The starting design is an antibody Fv that sits across a helix, a strand and the neighbouring loop of a DUF2188 domain-containing protein. Every structure and binding effect described here is a computer prediction, not a measurement.

Target sequence: MTKKNVHVVKSKSGDEWSVKTENSQKAYRNVSTQQEAIEIGKNVAKNNSSELLIHGVNGKIREKNSYGNDNNPPRG

Starting design: VH: EVQLVQSGAEVKKPGSSVKVSCKASGYTFTDDILHWVRQAPGQGLEWIGEIFVENGFTNYNQKFKDRATLTVDKSTSTAYMELSSLRSEDTAVYYCAREPSPSRPGFYLQIWGQGTLVTVSS VL: DIQMTQSPSSVSASVGDRVTITCKASQGIGKRVAWYQQKPGKSPKLLIYAGSSLQSGVPSRFSDSGSGTDFTLTISSLQPEDFATYFCQQARVIGITFGGGTKVEIK

Numbering runs sequentially along each chain. Antibody residues carry a VH or VL label, and unlabelled ones belong to the target. VH gathers around Y28 and R29 on the strand and reaches the loop at S24 to K26, while VL meets the helix at E36, E39 and I40. Each mutant is built on the best design so far, called the reference, and compared with it.

The first mutant is VH F52→Y + VH N55→D + VL R32→Y. Originally, VH F52 rests on Y28, VH N55 hydrogen-bonds to T21, and VL R32 bonds to S32 and forms a salt bridge with E36. Binding is predicted to deteriorate. No reliable pose emerges, so contacts cannot explain why.

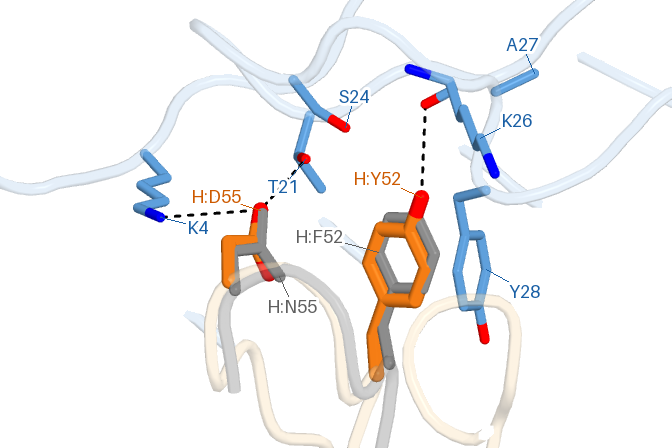
VH F52→Y + VH N55→D near T21 and Y28, with old side chains gray, new ones orange and target residues blue. Only one of the repeated predictions is pictured each time, with dashes for its possible hydrogen bonds; the text goes by what most predictions agree on, which may be fewer bonds.

In VH F57→L + VH T58→L + VH F107→I, the first ring being replaced lies against T21, V44 and N48, the threonine's backbone bonds to N47, and the second ring covers R29 and I40. The mutant is modelled to bind about as well as the reference, which stays. VH L57 touches T21, Y28 and V44, VH L58 grazes N48, and VH I107 retains R29. Smaller hydrophobic groups seem adequate in this combination.

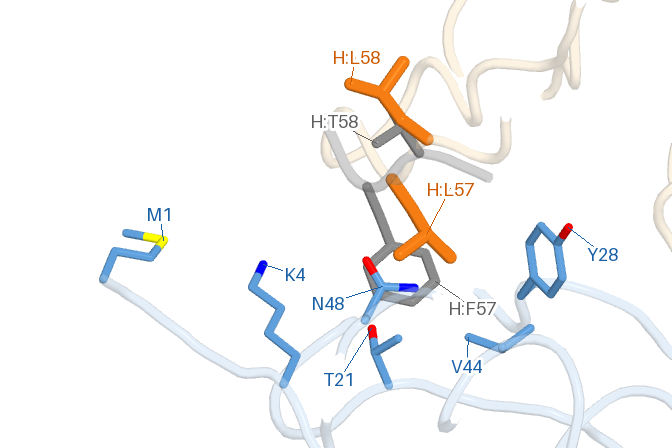
VH F57→L + VH T58→L with T21, Y28, V44 and N48.

VH T58→Q changes only the threonine whose backbone bonds to N47. The predicted bottom line: binding is essentially unaffected, and the mutation is not kept. The glutamine merely brushes N48 and VL I94 leaves I40, but new CDR-H3 contacts with E16, Y28 and N30 may compensate.

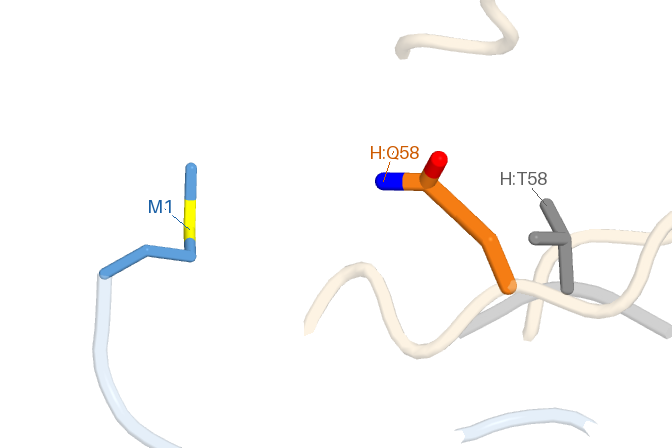
VH T58→Q beside the target's M1.

VH D32→Y replaces a CDR-H1 aspartate that has no lasting contact with the target. Computed binding improves, and this becomes the reference. The tyrosine makes no steady contact either, but VH F52 gains A27 and VL I94 settles against N43. The effect is presumably indirect, perhaps a change in how the loops sit.

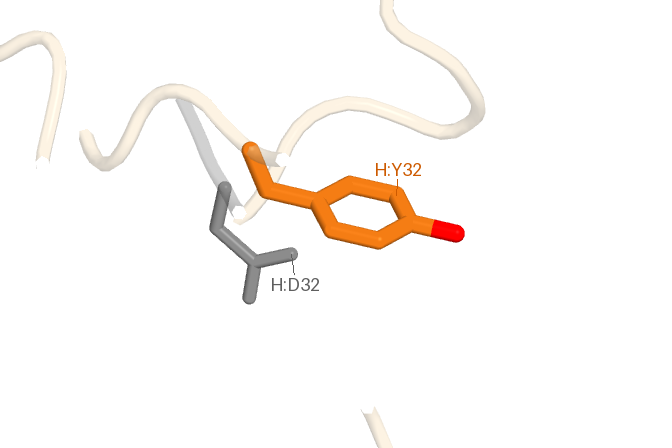
VH D32→Y, with no target residue close enough to draw.

Next comes VH D31→N + VH F52→N + VH S103→G. The aspartate forms a salt bridge with K26, the phenylalanine lies along K26, A27 and Y28, and the serine skims N30. Binding is expected to weaken. VH N31 offers K26 only a hydrogen bond, VH N52 loses hold of the target, and VH G103 still skims N30. Losing the charge pair, the ring's broad surface or both could be responsible.

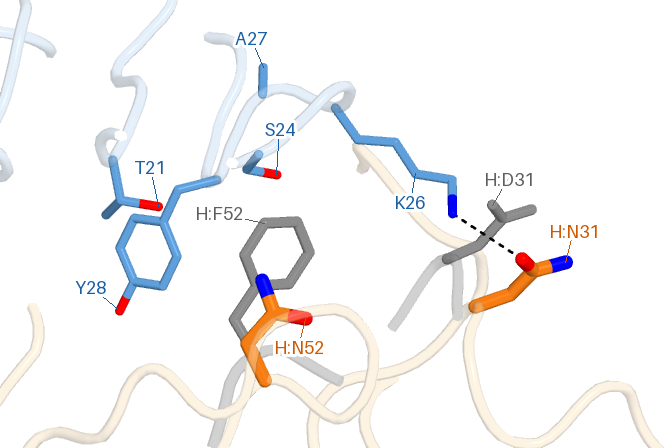
VH F52→N + VH D31→N near K26, A27 and Y28.

VL G30→R + VL V93→L + VL I94→T alters a glycine with no steady contact, a valine that just reaches N43, and an isoleucine that leans on N43 and bonds to it through its backbone. This mutant is a better predicted binder and becomes the reference. VL R30 lies against E36 and pairs with E39, VL L93 covers I40 and N43, and VL T94 keeps the backbone bond. Extra positive charge and a longer hydrophobic side chain plausibly suit this helix, where acidic residues adjoin an isoleucine, though no single mutation can take the credit.

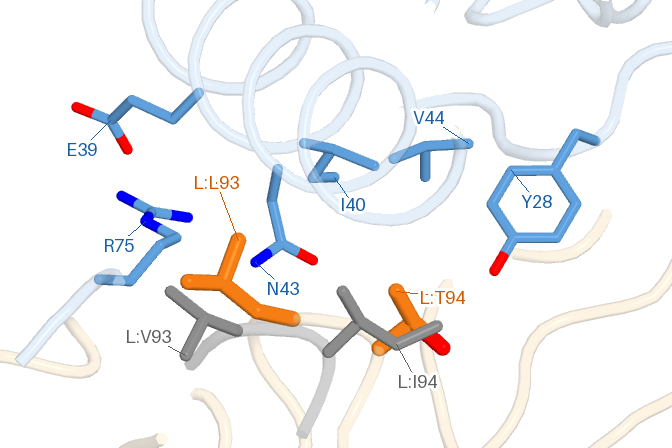
VL I94→T + VL V93→L with E39, I40 and N43.

In VH E54→Y + VH E99→L + VH R104→P, the first glutamate grips the S24 to K26 loop, the second pairs with R29, and the arginine lightly touches R29 and N30. The computed verdict is far poorer binding. The pose is uncertain, but removing two acids from beside K26 and R29 is a plausible cost, and proline may distort CDR-H3.

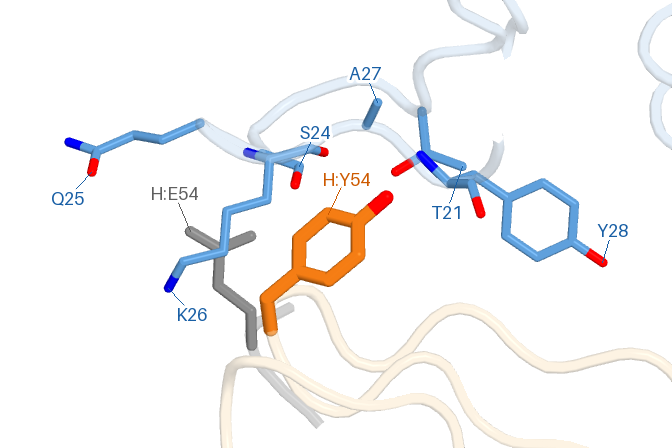
VH E54→Y laid onto the reference pose, near S24, Q25 and K26.

VH E50→Y + VH G106→K + VL L93→H replaces a glutamate hydrogen-bonded to Y28, a glycine at the edge of R29, and the leucine on I40 and N43. Predicted binding falls far below the reference. With no dependable pose, we can only guess: tyrosine may crowd Y28, lysine may repel R29, and histidine may suit I40 poorly.

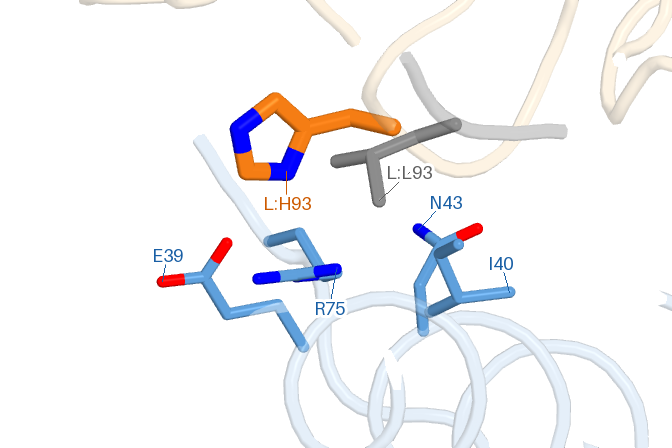
VL L93→H laid onto the reference pose, near E39, I40 and N43.

VH F52→Y + VH N55→Q + VH T58→S lies entirely in CDR-H2. The phenylalanine spans K26 to Y28, the asparagine touches S24 and bonds to T21 and the E22 backbone, and the threonine now bonds to K4. Binding is expected to deteriorate sharply. VH Y52 keeps Y28 and bonds to the K26 backbone, VH Q55 bonds to K4 and T21, and VH S58 only grazes N48. VL R30 also slips off E36. These modest exchanges do not readily explain so large a drop.

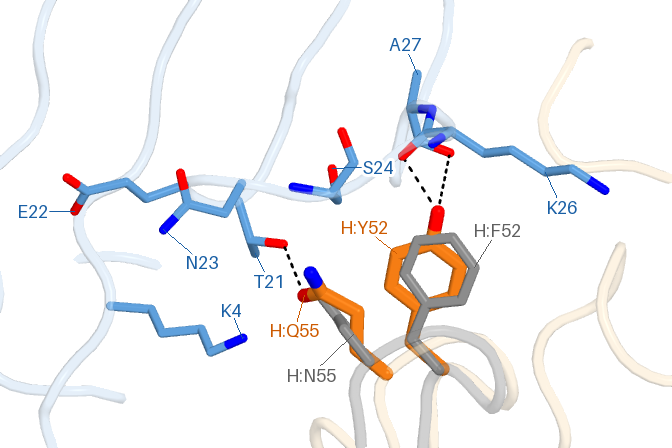
VH N55→Q + VH F52→Y with K4, T21, S24 and K26.

VH N55→E + VH E99→L + VH F107→I changes that same asparagine, the glutamate paired with R29, and the ring over Y28 and R29. The result is modelled as a far worse binder. VH E55 pairs with K4 and bonds to T21 and S24, while VH E54 and VH T58 lose contacts. VH L99 has no steady partner, and VH I107 keeps only R29. A weaker grip on Y28 and R29 is a likely contributor.

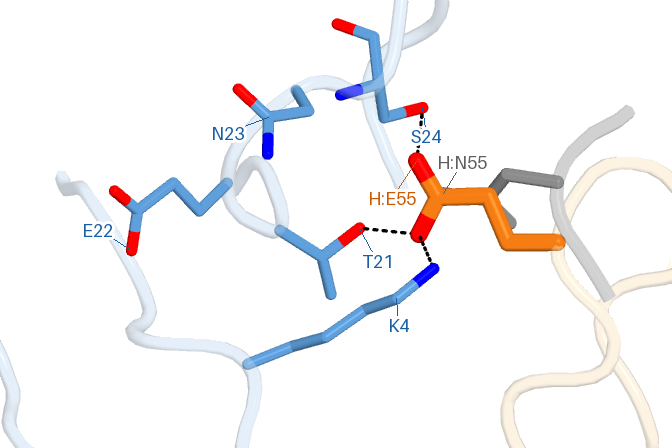
VH N55→E among K4, T21 and S24.

VH E99→I + VH F107→L + VL R32→Y alters those two partners of R29 again, along with an arginine paired with E36. The prediction comes down to poorer binding. VH I99 disengages, VH L107 scarcely reaches R29, and VL Y32 hydrogen-bonds to E36. Giving up two salt bridges probably hurts, as may the thinner packing, with VL L93 shifting from I40 to E39.

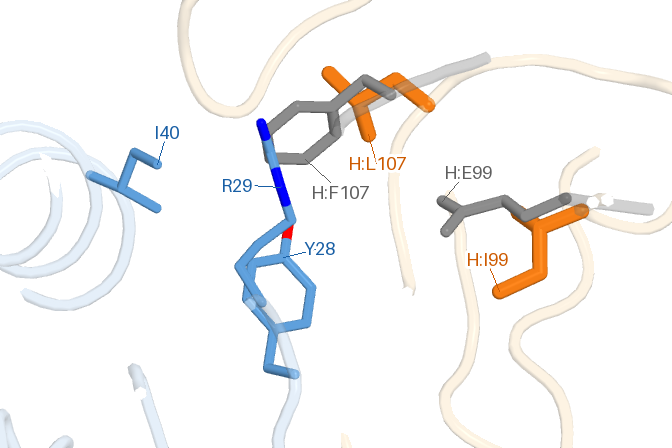
VH F107→L + VH E99→I with Y28, R29 and I40.

VH N55→T isolates the asparagine that contacts T21, E22 and S24. Computed binding deteriorates against the reference. Threonine only brushes S24, and neighbouring VH E54 loses its bonds to S24 and Q25. The shorter, branched side chain seems unable to reach the polar partners that anchor this turn.

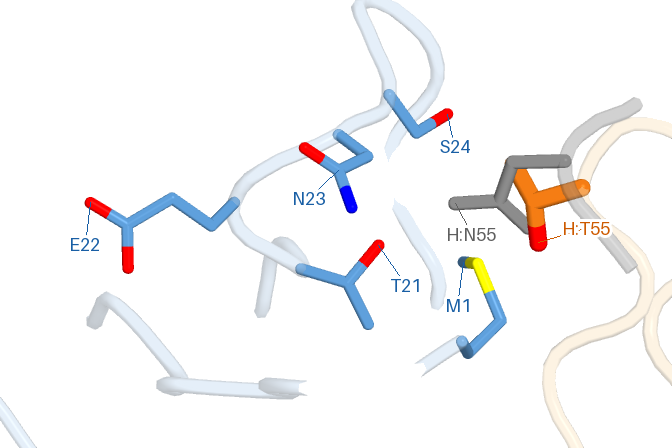
VH N55→T near T21, E22 and S24.

VH I33→A trims a side chain that rests on Y28. Binding is predicted to stay about the same, and the reference stands. Alanine loses that contact while VH T30 gains a hydrogen bond to K26, so the isoleucine's contribution appears small or replaceable.

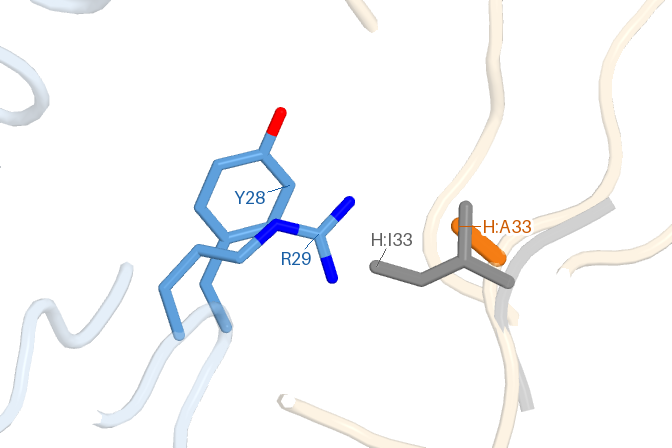
VH I33→A beside Y28 and R29.

In VH T30→S + VH F52→G + VH R104→Y, the outgoing threonine grazes K26, the phenylalanine lines K26 to Y28, and the arginine skims R29 and N30. This is a far worse predicted binder, with no trustworthy pose. Losing the ring is a reasonable suspect, since glycine leaves a gap and loosens the backbone, but the other mutations could contribute.

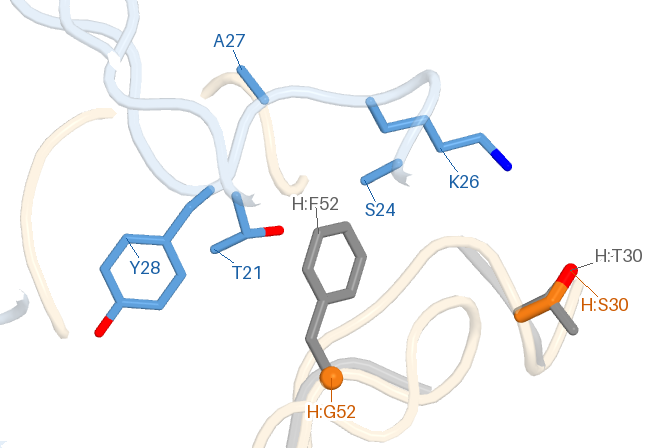
VH F52→G + VH T30→S laid onto the reference pose, near K26, A27 and Y28.

VH F52→Y + VH G56→D + VH R104→G changes the same phenylalanine and arginine, plus a glycine without a steady partner. The computed result is improved binding, making this the reference. VH Y52 bonds to the K26 backbone, VH D56 stays unengaged, and the backbones of VH G104 and VH G106 both bond to R29. Glycine may let CDR-H3 close around R29 while removing a nearby positive charge. The tyrosine also appears in two losing mutants, so its own value is unclear.

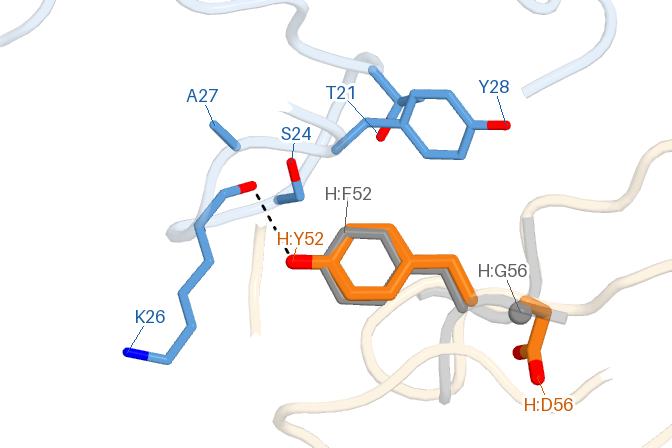
VH F52→Y + VH G56→D with S24, K26 and Y28.

VH N55→E now comes alone, replacing the asparagine on T21, E22 and S24. Predicted binding holds steady, and the reference stays. Glutamate keeps S24 and adds a salt bridge and a backbone bond to K4. VH E54 loses loop contacts, as it does beside threonine, but here the new anchor may compensate. This suggests the earlier triple containing this mutation suffers mainly from its CDR-H3 changes, although the background differs.

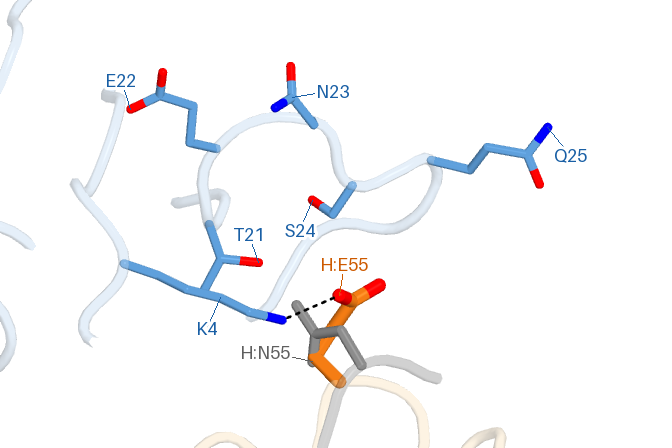
VH N55→E with K4, T21, S24 and Q25.

The best design overall carries VH D32→Y + VH F52→Y + VH G56→D + VH R104→G + VL G30→R + VL V93→L + VL I94→T. It is predicted to bind far better than the start, with a confidently modelled interface.

Final design: VH: EVQLVQSGAEVKKPGSSVKVSCKASGYTFTDYILHWVRQAPGQGLEWIGEIYVENDFTNYNQKFKDRATLTVDKSTSTAYMELSSLRSEDTAVYYCAREPSPSGPGFYLQIWGQGTLVTVSS VL: DIQMTQSPSSVSASVGDRVTITCKASQGIRKRVAWYQQKPGKSPKLLIYAGSSLQSGVPSRFSDSGSGTDFTLTISSLQPEDFATYFCQQARLTGITFGGGTKVEIK

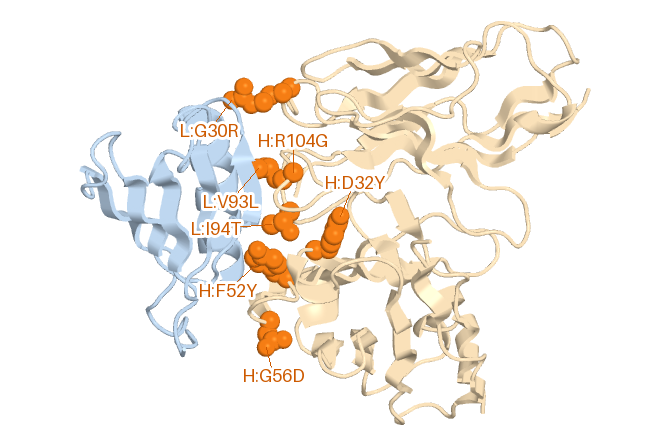
The final complex, with the target pale blue, the binder pale orange and side chains that differ from the start as orange spheres.

So what does this target want? At Y28 and R29, the predictions favor acids at VH 50 and VH 99, a hydrophobic group such as phenylalanine at VH 107, and a CDR-H3 whose glycines offer backbone bonds. Along T21 to K26, they favor an aromatic ring at VH 52, glutamate at VH 54, and a polar residue with suitable reach at VH 55, either asparagine or glutamate. On the helix, they favor arginines at VL 30, VL 32 and VL 92 facing E36 and E39, with leucine at VL 93 against I40. Tyrosine at VH 32 helps without steady contact, while VH 33 tolerates alanine.

The predictions argue against threonine at VH 55, hydrophobic replacements at VH 99, small residues at VH 52 and tyrosine at VL 32. Only the first of these warnings rests on an isolated mutation. The others, like most of the preferences above, are inferred from combined mutations and modelled contacts.